# Supplementary Note: Sequence variants of a minibinder against a polymerase beta nucleotidyltransferase domain-containing protein from Actinomycetota

The target is a polymerase beta nucleotidyltransferase domain-containing protein from Actinomycetota; proteins with this fold typically transfer nucleotides onto other molecules. The structures described here, like the effects on binding, are computed estimates from a structure prediction model and were not measured.

Target sequence: MTALAEASLTLKERQVLDLLVPELRNVFGPRLRSVWLYGSRARGETPHAESDVDLLVVLDRRSMDEDHRVYDVVWNSAEEVGASPVFFSTLVYDVDRIAQRREIRSFFIQEVDRDKIVLYGEA

Starting binder sequence: NDEDDEDDDEGELYYLEYQLPRAIKALKKAKGSGDDGSKKAYEMLVILLKKYLKKKEKIARRQ

The predicted pose of the binder on its target:
């Protein structure tokens, strides 16, 4: 049994994730370092009406254009599956920011590291 | 302590600022497709706008 099977995702939401990860790999290649599911869905909590599917995408480097490409992949993947894109909340960090947030023991990154399910790449 | 918040509010706001124009564009396209498409596009815009305004307010309170 995998951690993803224990996440509180609908079939459509799972299908969106199954589509978006390969597409991010296609767009970014080796620059894509990680894709993580975190937050309440990763913890297996029962979704509330406004509960998001929380994603954190890690690139080797980021720019405004690259952030927007990530957002487009997620939105387009949700649309292709027939899921509502507005519930897929997406953050983009680069590897330096991940390292810095871990170094200072940011509460946010500690919660992410505790709860996350690695959909692709490094933990 | 804003840097130690349980959420990344600034990151989410940045994401929402990109998605709002996209939702507006979706609504404009849907108006040519019929009432059902327009309702769905409008509902998406309302959800995103609510999230956006909530985040703006939360960040402003930390100033």
């Amino acid at each position: 049994m995998t951690a993803l099977a224990e996440a509180s995702l609908t079939l459509k939401e799972r299908q969106v994730l199954d589509l978006l990860v390969p597409e991010l790999r296609n767009v970014f290649g080796p620059r894509l370092r990680s894709v993580w599911l975190y937050g309440s869905r990763a913890r297996g909590e029962t979704p509330h009406a406004e509960s998001d599917v929380d994603l954190l995408v890690v690139l080797d480097r980021r720019s405004m254009d690259e952030d927007h490409r990530v957002y487009d992949v997620v939105w387009n993947s949700a649309e292709e599956v027939g899921a509502s894109p507005v519930f897929f909340s997406t953050l983009v960090y680069d590897v330096d920011r991940i390292a810095q947030r871990r170094e200072i023991r940011s509460f946010f990154i500690q919660e992410v590291d505790r709860d996350k399910i690695v959909l692709y790449g490094e933990a | 302590n804003d840097e130690d918040d349980e959420d990344d509010d600034e990151g989410e706001l940045y994401y929402l600022e990109y998605q709002l124009p996209r939702a507006i564009k979706a609504l404009k396209k849907a108006k040519g497709s019929g009432d059902d498409g327009s309702k769905k596009a409008y509902e998406m815009l309302v959800i995103l706008l609510k999230k956006y305004l909530k985040k703006k307010e939360k960040i402003a309170r930390r100033q």

The starting design was a 63-residue minibinder whose modelled contacts came from an acidic N-terminal loop and two helices. Near the N-terminus, the binder's D5 made a backbone-to-backbone hydrogen bond with the target's F108, E6 packed against F107, and D8 paired with R97 while also touching L91, Y93 and F108. Further along helix 1, the binder's Y14, Y15 and Y18 clustered around the target's Y71, with Y18 also hydrogen-bonded to D72. R22 formed a salt bridge with D72 and lay against W75. Helix 2 covered a greasy patch of the target (W75, P85, V86 and F87) with M44, I47 and L48, while K51 paired with D52. One contact looked awkward: the binder's E12 sat close to D52, which carries the same charge.

Each variant below was compared with the parent sequence, meaning the best-ranked design up to that point.

## 1. Y15F

The first variant carried a single mutation in helix 1, Y15F. The calculation put it level with the parent sequence, which was therefore kept. In the parent, Y15 packed on the target's Y71, S89 and T90 and hydrogen-bonded to the backbone of F88. Phenylalanine kept the aromatic packing, and touched F88 as well, but had no hydroxyl with which to make that bond. The binder's K51 also lost a hydrogen bond to the backbone of V86. A plausible inference is that the hydroxyl added little while the ring stayed in place.

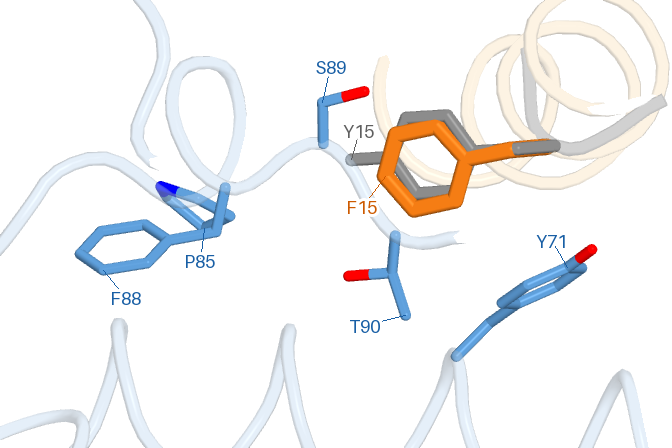
Close-up of Y15F beside target residues Y71, P85, F88, S89 and T90, with the old side chain in gray, the new one in orange and the target in blue. Each close-up shows one of several predicted models, with close polar atoms joined by dashes; the text counts only contacts that most of the models share.

## 2. D8R, Y14Q and M44E

This variant combined two mutations in helix 1, D8R and Y14Q, with one in helix 2, M44E. It is expected to be a stronger binder than the parent sequence, and all three mutations were carried forward. D8 had paired with the target's R97 and touched L91, Y93 and F108; R8 kept only the packing on F108. Y14 had packed on D67 and Y71, whereas Q14 hydrogen-bonded to both and packed on M64. M44 had rested on W75, P85 and V86; E44 kept V86 and gained a hydrogen bond to S84. Elsewhere, the binder's E3 and D4 formed salt bridges with R101, while the earlier contacts of D5 with F108 and E6 with F107 disappeared. The new polar contacts may outweigh the lost packing, but the three mutations were not separated, so none can claim the gain.

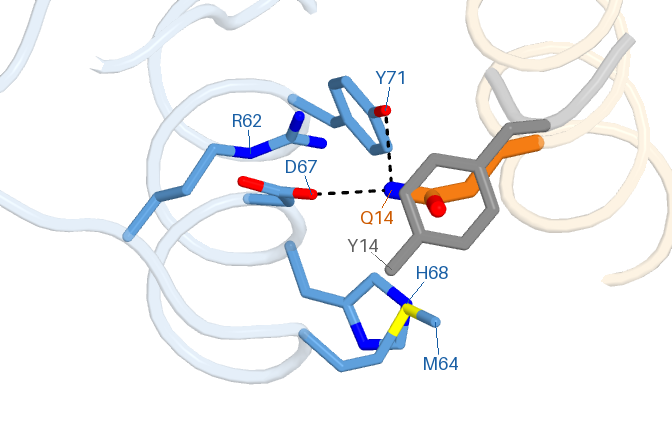
Close-up of Y14Q beside target residues R62, M64, D67, H68 and Y71.

## 3. Y15N

Position 15 was changed again, this time by Y15N alone. The mutation is favored by the calculation, and N15 became part of the parent sequence. The tyrosine had packed on the target's Y71, S89 and T90 and hydrogen-bonded to the backbone of F88. The smaller asparagine still packed on Y71 and T90, and bonded to the backbone of T90 instead. Nearby, the binder's Y18 gained hydrogen bonds to the backbone of Y71 and D72, while R22 lost its salt bridges with D72 and E79 and a hydrogen bond to N76. Perhaps a compact polar side chain suits this spot because it can bond to the target's backbone without the bulk of a ring.

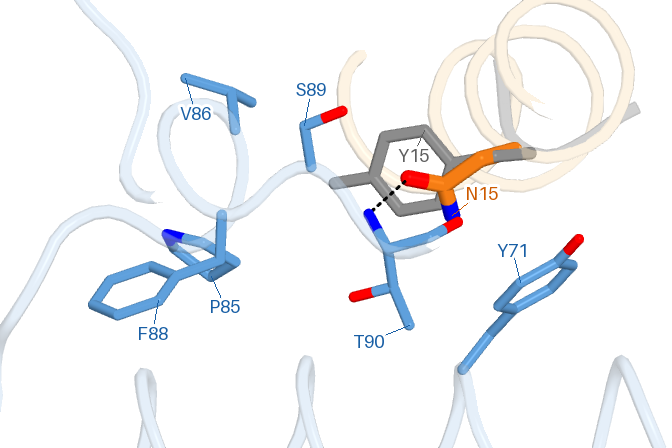
Close-up of Y15N beside target residues Y71, P85, V86, F88, S89 and T90.

## 4. D4A, G11D and I47F

Three mutations were made together: D4A in the N-terminal loop, G11D in helix 1 and I47F in helix 2. The combination is inferior by the score, so the parent sequence stood. D4 had made only slight contact with the target's F107, and A4 did no more against R101 and S106. G11 had grazed Y71, T90 and L91, whereas D11 formed salt bridges with R62 and R97. F47 kept the contacts of I47 with E50 and F87 and added V86. R22 regained its salt bridges with D72 and E79, but Y18 and K51 each lost a hydrogen bond to the target's backbone. On paper the gains look at least as large as the losses, so the contacts do not explain the result.

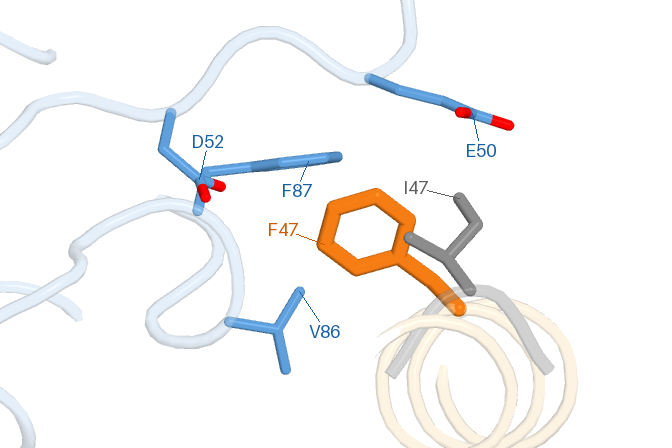
Close-up of I47F beside target residues E50, D52, V86 and F87.

## 5. D5I, I47V and K51E

Here the loop mutation D5I was joined by I47V and K51E in helix 2. This variant is expected to be a weaker binder, and none of its mutations was kept. In the parent, D5 formed a salt bridge with the target's R101, hydrogen-bonded to S106 and packed on F108; I5 held no steady contact. V47 merely grazed F87, where I47 had packed on both E50 and F87. K51 had paired with D52 and hydrogen-bonded to the backbone of E50, but E51 placed a second negative charge near D52. Lost charge pairing at both ends of the interface is a likely contributor, though the mutations were not tested apart.

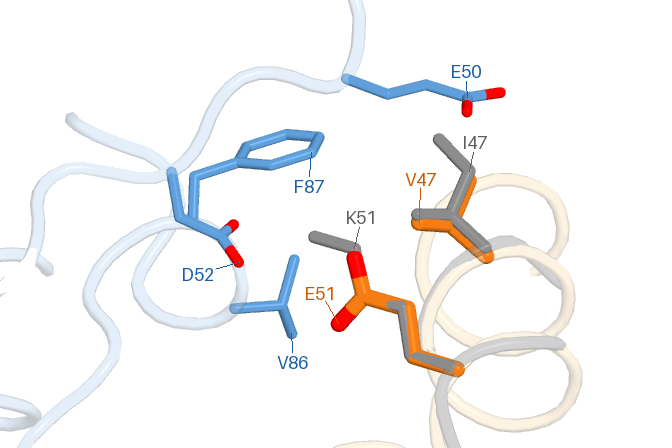
Close-up of K51E and I47V beside target residues E50, D52, V86 and F87.

## 6. I47F

I47F was then tested alone. The calculation separated it from the parent sequence by no meaningful margin, and I47 was retained. Isoleucine had packed on the target's E50 and F87; phenylalanine held both and reached V86 too, while the binder's K51 lost its hydrogen bond to the backbone of E50. Both side chains are hydrophobic, which probably explains why this greasy patch accepted either.

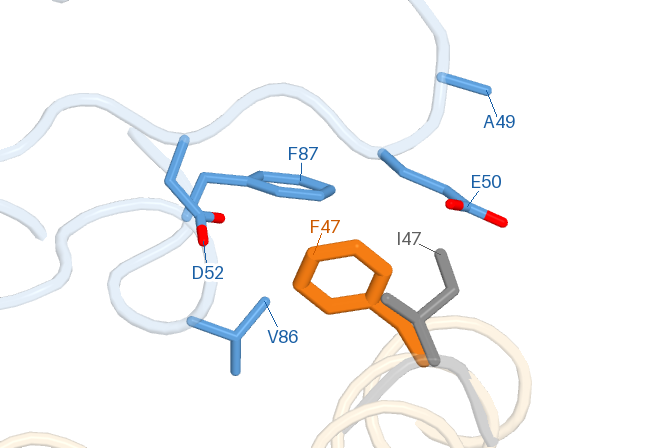
Close-up of I47F beside target residues A49, E50, D52, V86 and F87.

## 7. N1S

The only mutation in this variant was N1S, at the first residue of the binder's N-terminal loop. Its predicted binding matched that of the parent sequence, which remained in place. N1 had packed on the target's F107, and the smaller S1 made no lasting contact. This single contact at the chain end seems to contribute little.

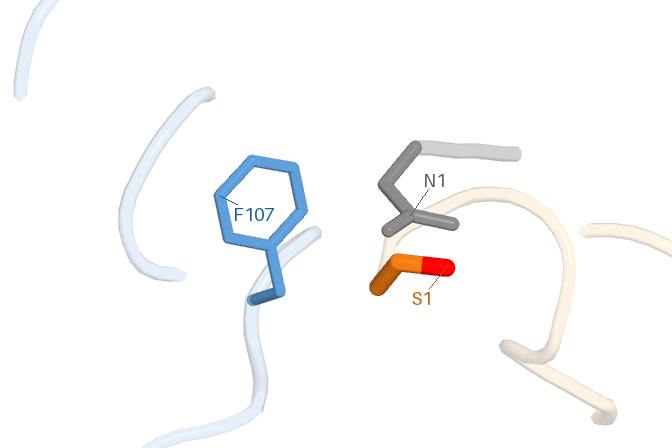
Close-up of N1S beside target residue F107, with the old binder laid onto the new pose.

## 8. D5N, R8G and Q14N

D5N in the loop was combined with R8G and Q14N in helix 1. The set is disfavored by the calculation, leaving the parent sequence unchanged. N5 lost the salt bridge with the target's R101 along with the contacts to S106 and F108. G8 had no side chain to lay against F108 as R8 had done. Q14 had hydrogen-bonded to D67 and Y71 and packed on M64, but the shorter N14 only skimmed Y71. Removing charge and side-chain length together probably thinned the interface, although the share of each mutation is unknown.

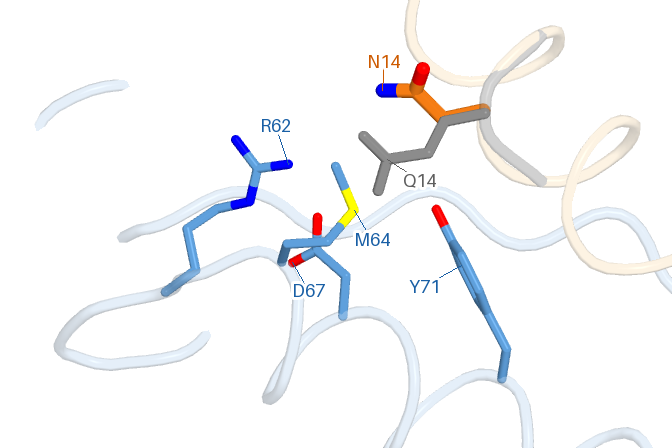
Close-up of Q14N beside target residues R62, M64, D67 and Y71.

## 9. K31I

K31I replaced a charged residue with a hydrophobic one near the end of helix 1. It was rated on a par with the parent sequence and was not adopted. Neither K31 nor I31 held any steady contact with the target, so an unchanged prediction is unsurprising.

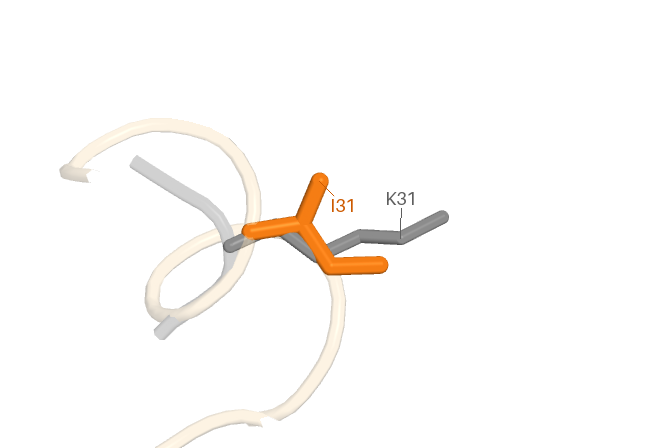
Close-up of K31I, where no target residue is close enough to be drawn.

## 10. D4A

D4A was next examined by itself. It scored the same as the parent sequence, within the doubt of the calculation, and D4 stayed. The aspartate had only brushed the target's F107, and the alanine made similarly faint contact with R101, S106 and F107. With D4A and I47F each neutral alone, suspicion for the weaker prediction of the earlier triple variant shifts toward G11D, or toward an effect of the combination.

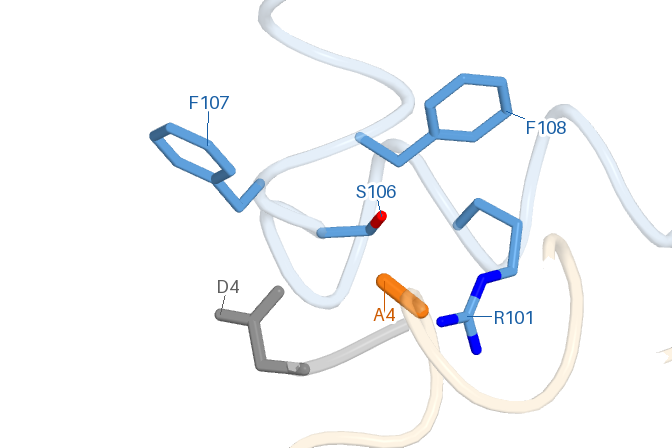
Close-up of D4A beside target residues R101, S106, F107 and F108, with the old binder laid onto the new pose.

## 11. D5Y, R8K and Y18R

This variant joined D5Y in the loop to R8K and Y18R in helix 1. Taken together, the changes neither helped nor hurt in the calculation, and the parent sequence was kept. Y5 gave up the salt bridge with the target's R101 but packed on F107, F108 and E111, with a hydrogen bond to E111. K8 kept the positive charge and touched L91 and F108. R18 lost the hydrogen bonds of Y18 to the backbone of Y71 and D72, and its packing on W75, but gained a salt bridge with D72. New aromatic and charged contacts may have offset the lost ones.

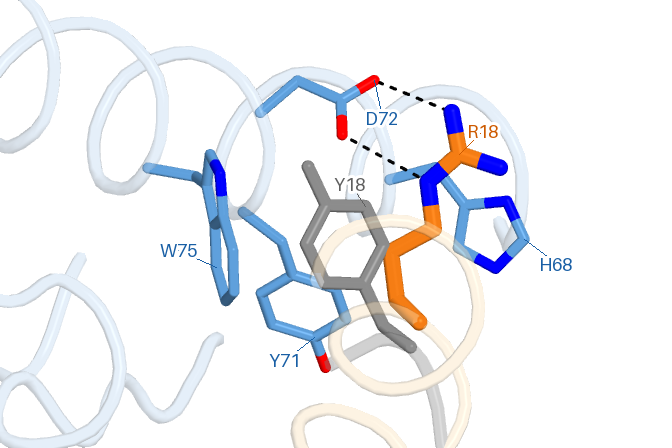
Close-up of Y18R beside target residues H68, Y71, D72 and W75.

## 12. N1V, R8I and E12F

N1V was combined with two swaps of charged for hydrophobic residues in helix 1, R8I and E12F. The variant is expected to be a much weaker binder, and the parent sequence was retained. V1 lost the contact with the target's F107, but N1S had lost it too without penalty. I8 still packed on F108, and F12 kept L91 while adding S89. Q14 and N15 each lost some packing, and Y18 lost a hydrogen bond to the backbone of Y71. These contacts account poorly for so large a drop; the loss of two charged side chains is one possible factor.

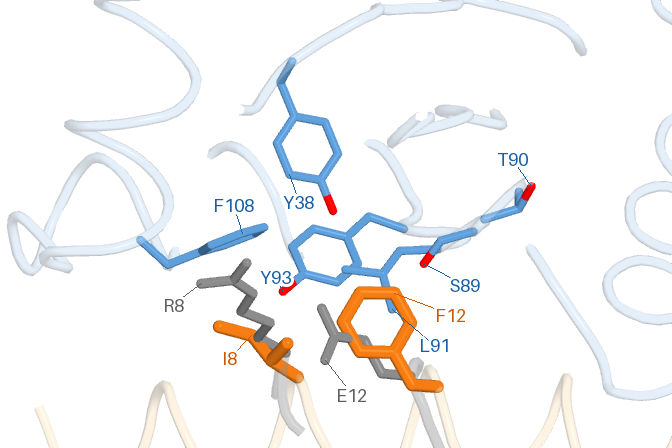
Close-up of E12F and R8I beside target residues Y38, S89, T90, L91, Y93 and F108.

## 13. N15Y, A23Y and K51N

N15Y restored the original tyrosine in helix 1, alongside A23Y in the same helix and K51N in helix 2. This combination is inferior by the score, and by a wide margin, so it was set aside. Y15 made many contacts, packing on the target's Y71, V74, V86, F88, S89 and T90 and hydrogen-bonding to the backbone of P85 and F88. Y23 packed on W75, which A23 had only grazed. N51, however, lost the salt bridge with D52, and Y18 lost its hydrogen bonds to the backbone of Y71 and D72. The earlier gain from Y15N alone makes its reversal a likely part of the drop, despite the larger contact area.

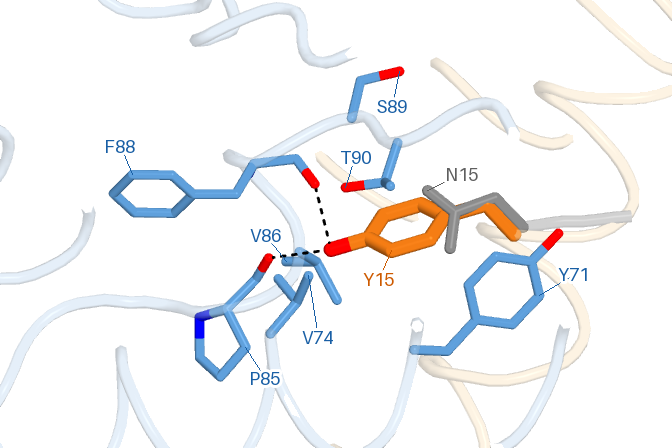
Close-up of N15Y beside target residues Y71, V74, P85, V86, F88, S89 and T90.

## 14. D5E, D7Q and A23L

D5E in the loop was tested with D7Q and A23L in helix 1. The calculation ranked the result below the parent sequence, which was kept. Although E5 preserved the negative charge, it made no steady contact in place of D5's links to the target's R101, S106 and F108. Q7 packed on R97 but lost the salt bridges of D7 with R97 and R101. L23 gained packing on W75. Weaker charge pairing with the two arginines is the simplest explanation, though not one that separates the mutations.

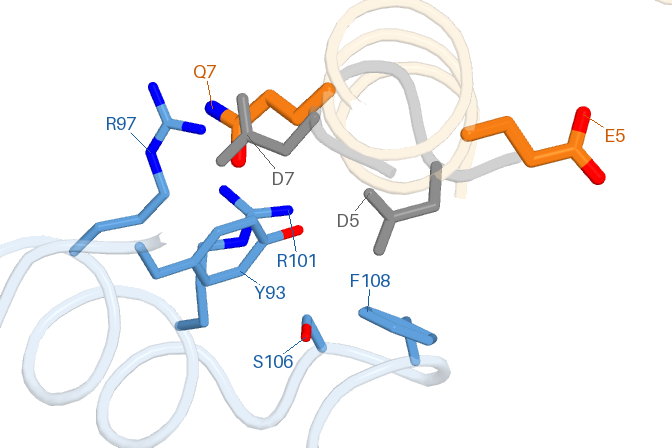
Close-up of D7Q and D5E beside target residues Y93, R97, R101, S106 and F108.

## 15. Q14L

Q14L was a lone mutation in helix 1. It came out equal to the parent sequence in predicted binding, so Q14 was left in place. Glutamine had hydrogen-bonded to the target's D67 and Y71 and packed on M64 and Y71. Leucine made only light contact with R62, M64, D67 and Y71. The polar contacts at this position therefore appear dispensable in the model.

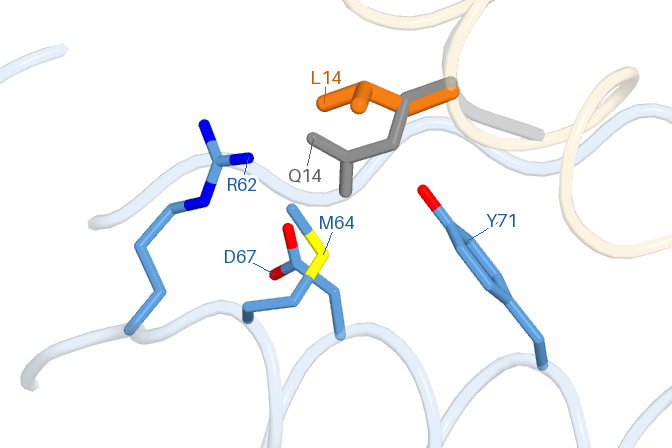
Close-up of Q14L beside target residues R62, M64, D67 and Y71.

## 16. D7V, Y18M and Q19A

The mutations D7V, Y18M and Q19A all fell in helix 1. Together they are expected to make a weaker binder, and the parent sequence was not replaced. V7 packed on the target's Y93 and R97 but lost the salt bridges with R97 and R101. M18 kept its packing on H68 and Y71, yet lost all the hydrogen bonds of Y18 to Y71 and D72. A19 still touched W75 without the hydrogen bond of Q19 to the backbone of F88. All three replacements were nonpolar, and the shared loss of polar contacts probably mattered.

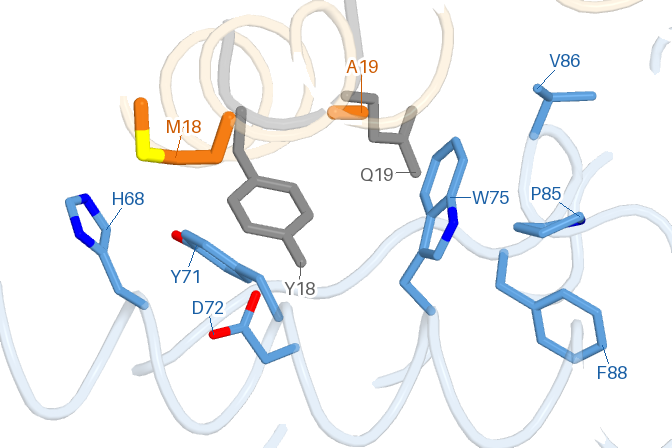
Close-up of Y18M and Q19A beside target residues H68, Y71, D72, W75, P85, V86 and F88.

## Final design and what this target wants

The best-ranked design was the parent sequence reached with Y15N, which differs from the starting design by D8R, Y14Q, Y15N and M44E. It is expected to be a stronger binder than the starting design, and its interface was modelled with confidence.

Final binder sequence: NDEDDEDRDEGELQNLEYQLPRAIKALKKAKGSGDDGSKKAYEELVILLKKYLKKKEKIARRQ

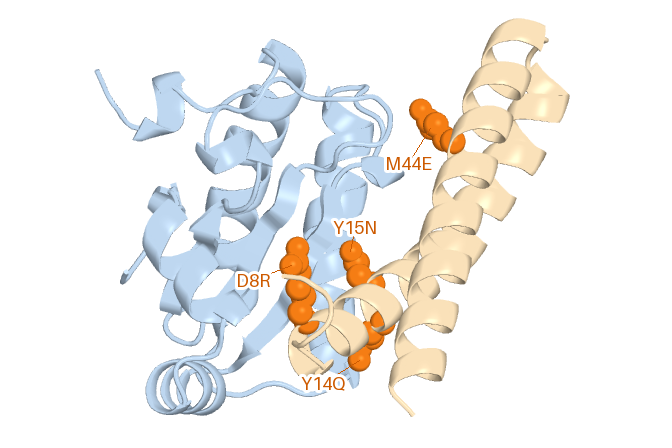
The whole final complex, with the target in pale blue, the binder in pale orange and the side chains that differ from the starting design as orange spheres.

At the N-terminal end, the predictions favor acidic side chains at binder positions 5 and 7, facing the target's R97 and R101. Every variant that altered D7 ranked lower, as did most that altered D5, but always in combination; D5Y was tolerated in one group. Even glutamate was no clear substitute for D5.

In the middle of helix 1, position 15 has the clearest preference: asparagine over the original tyrosine. Position 18 seems to need a side chain that can engage D72, such as tyrosine or possibly arginine, rather than methionine. Position 14 accepts glutamine or leucine. In helix 2, position 47 calls for a hydrophobic side chain large enough to cover F87, with isoleucine and phenylalanine equivalent, and position 51 appears to favor a positive charge facing D52.

The predictions advise against a negative charge at position 51 and, more tentatively, against G11D and hydrophobic replacements at positions 8 and 12. Positions 1, 4 and 31 tolerated the single changes tried. Finally, more contact did not always mean a better prediction: Y15 touched more of the target than N15 yet ranked lower, and the salt bridge between the binder's R22 and D72 reappeared in many variants that ranked no better.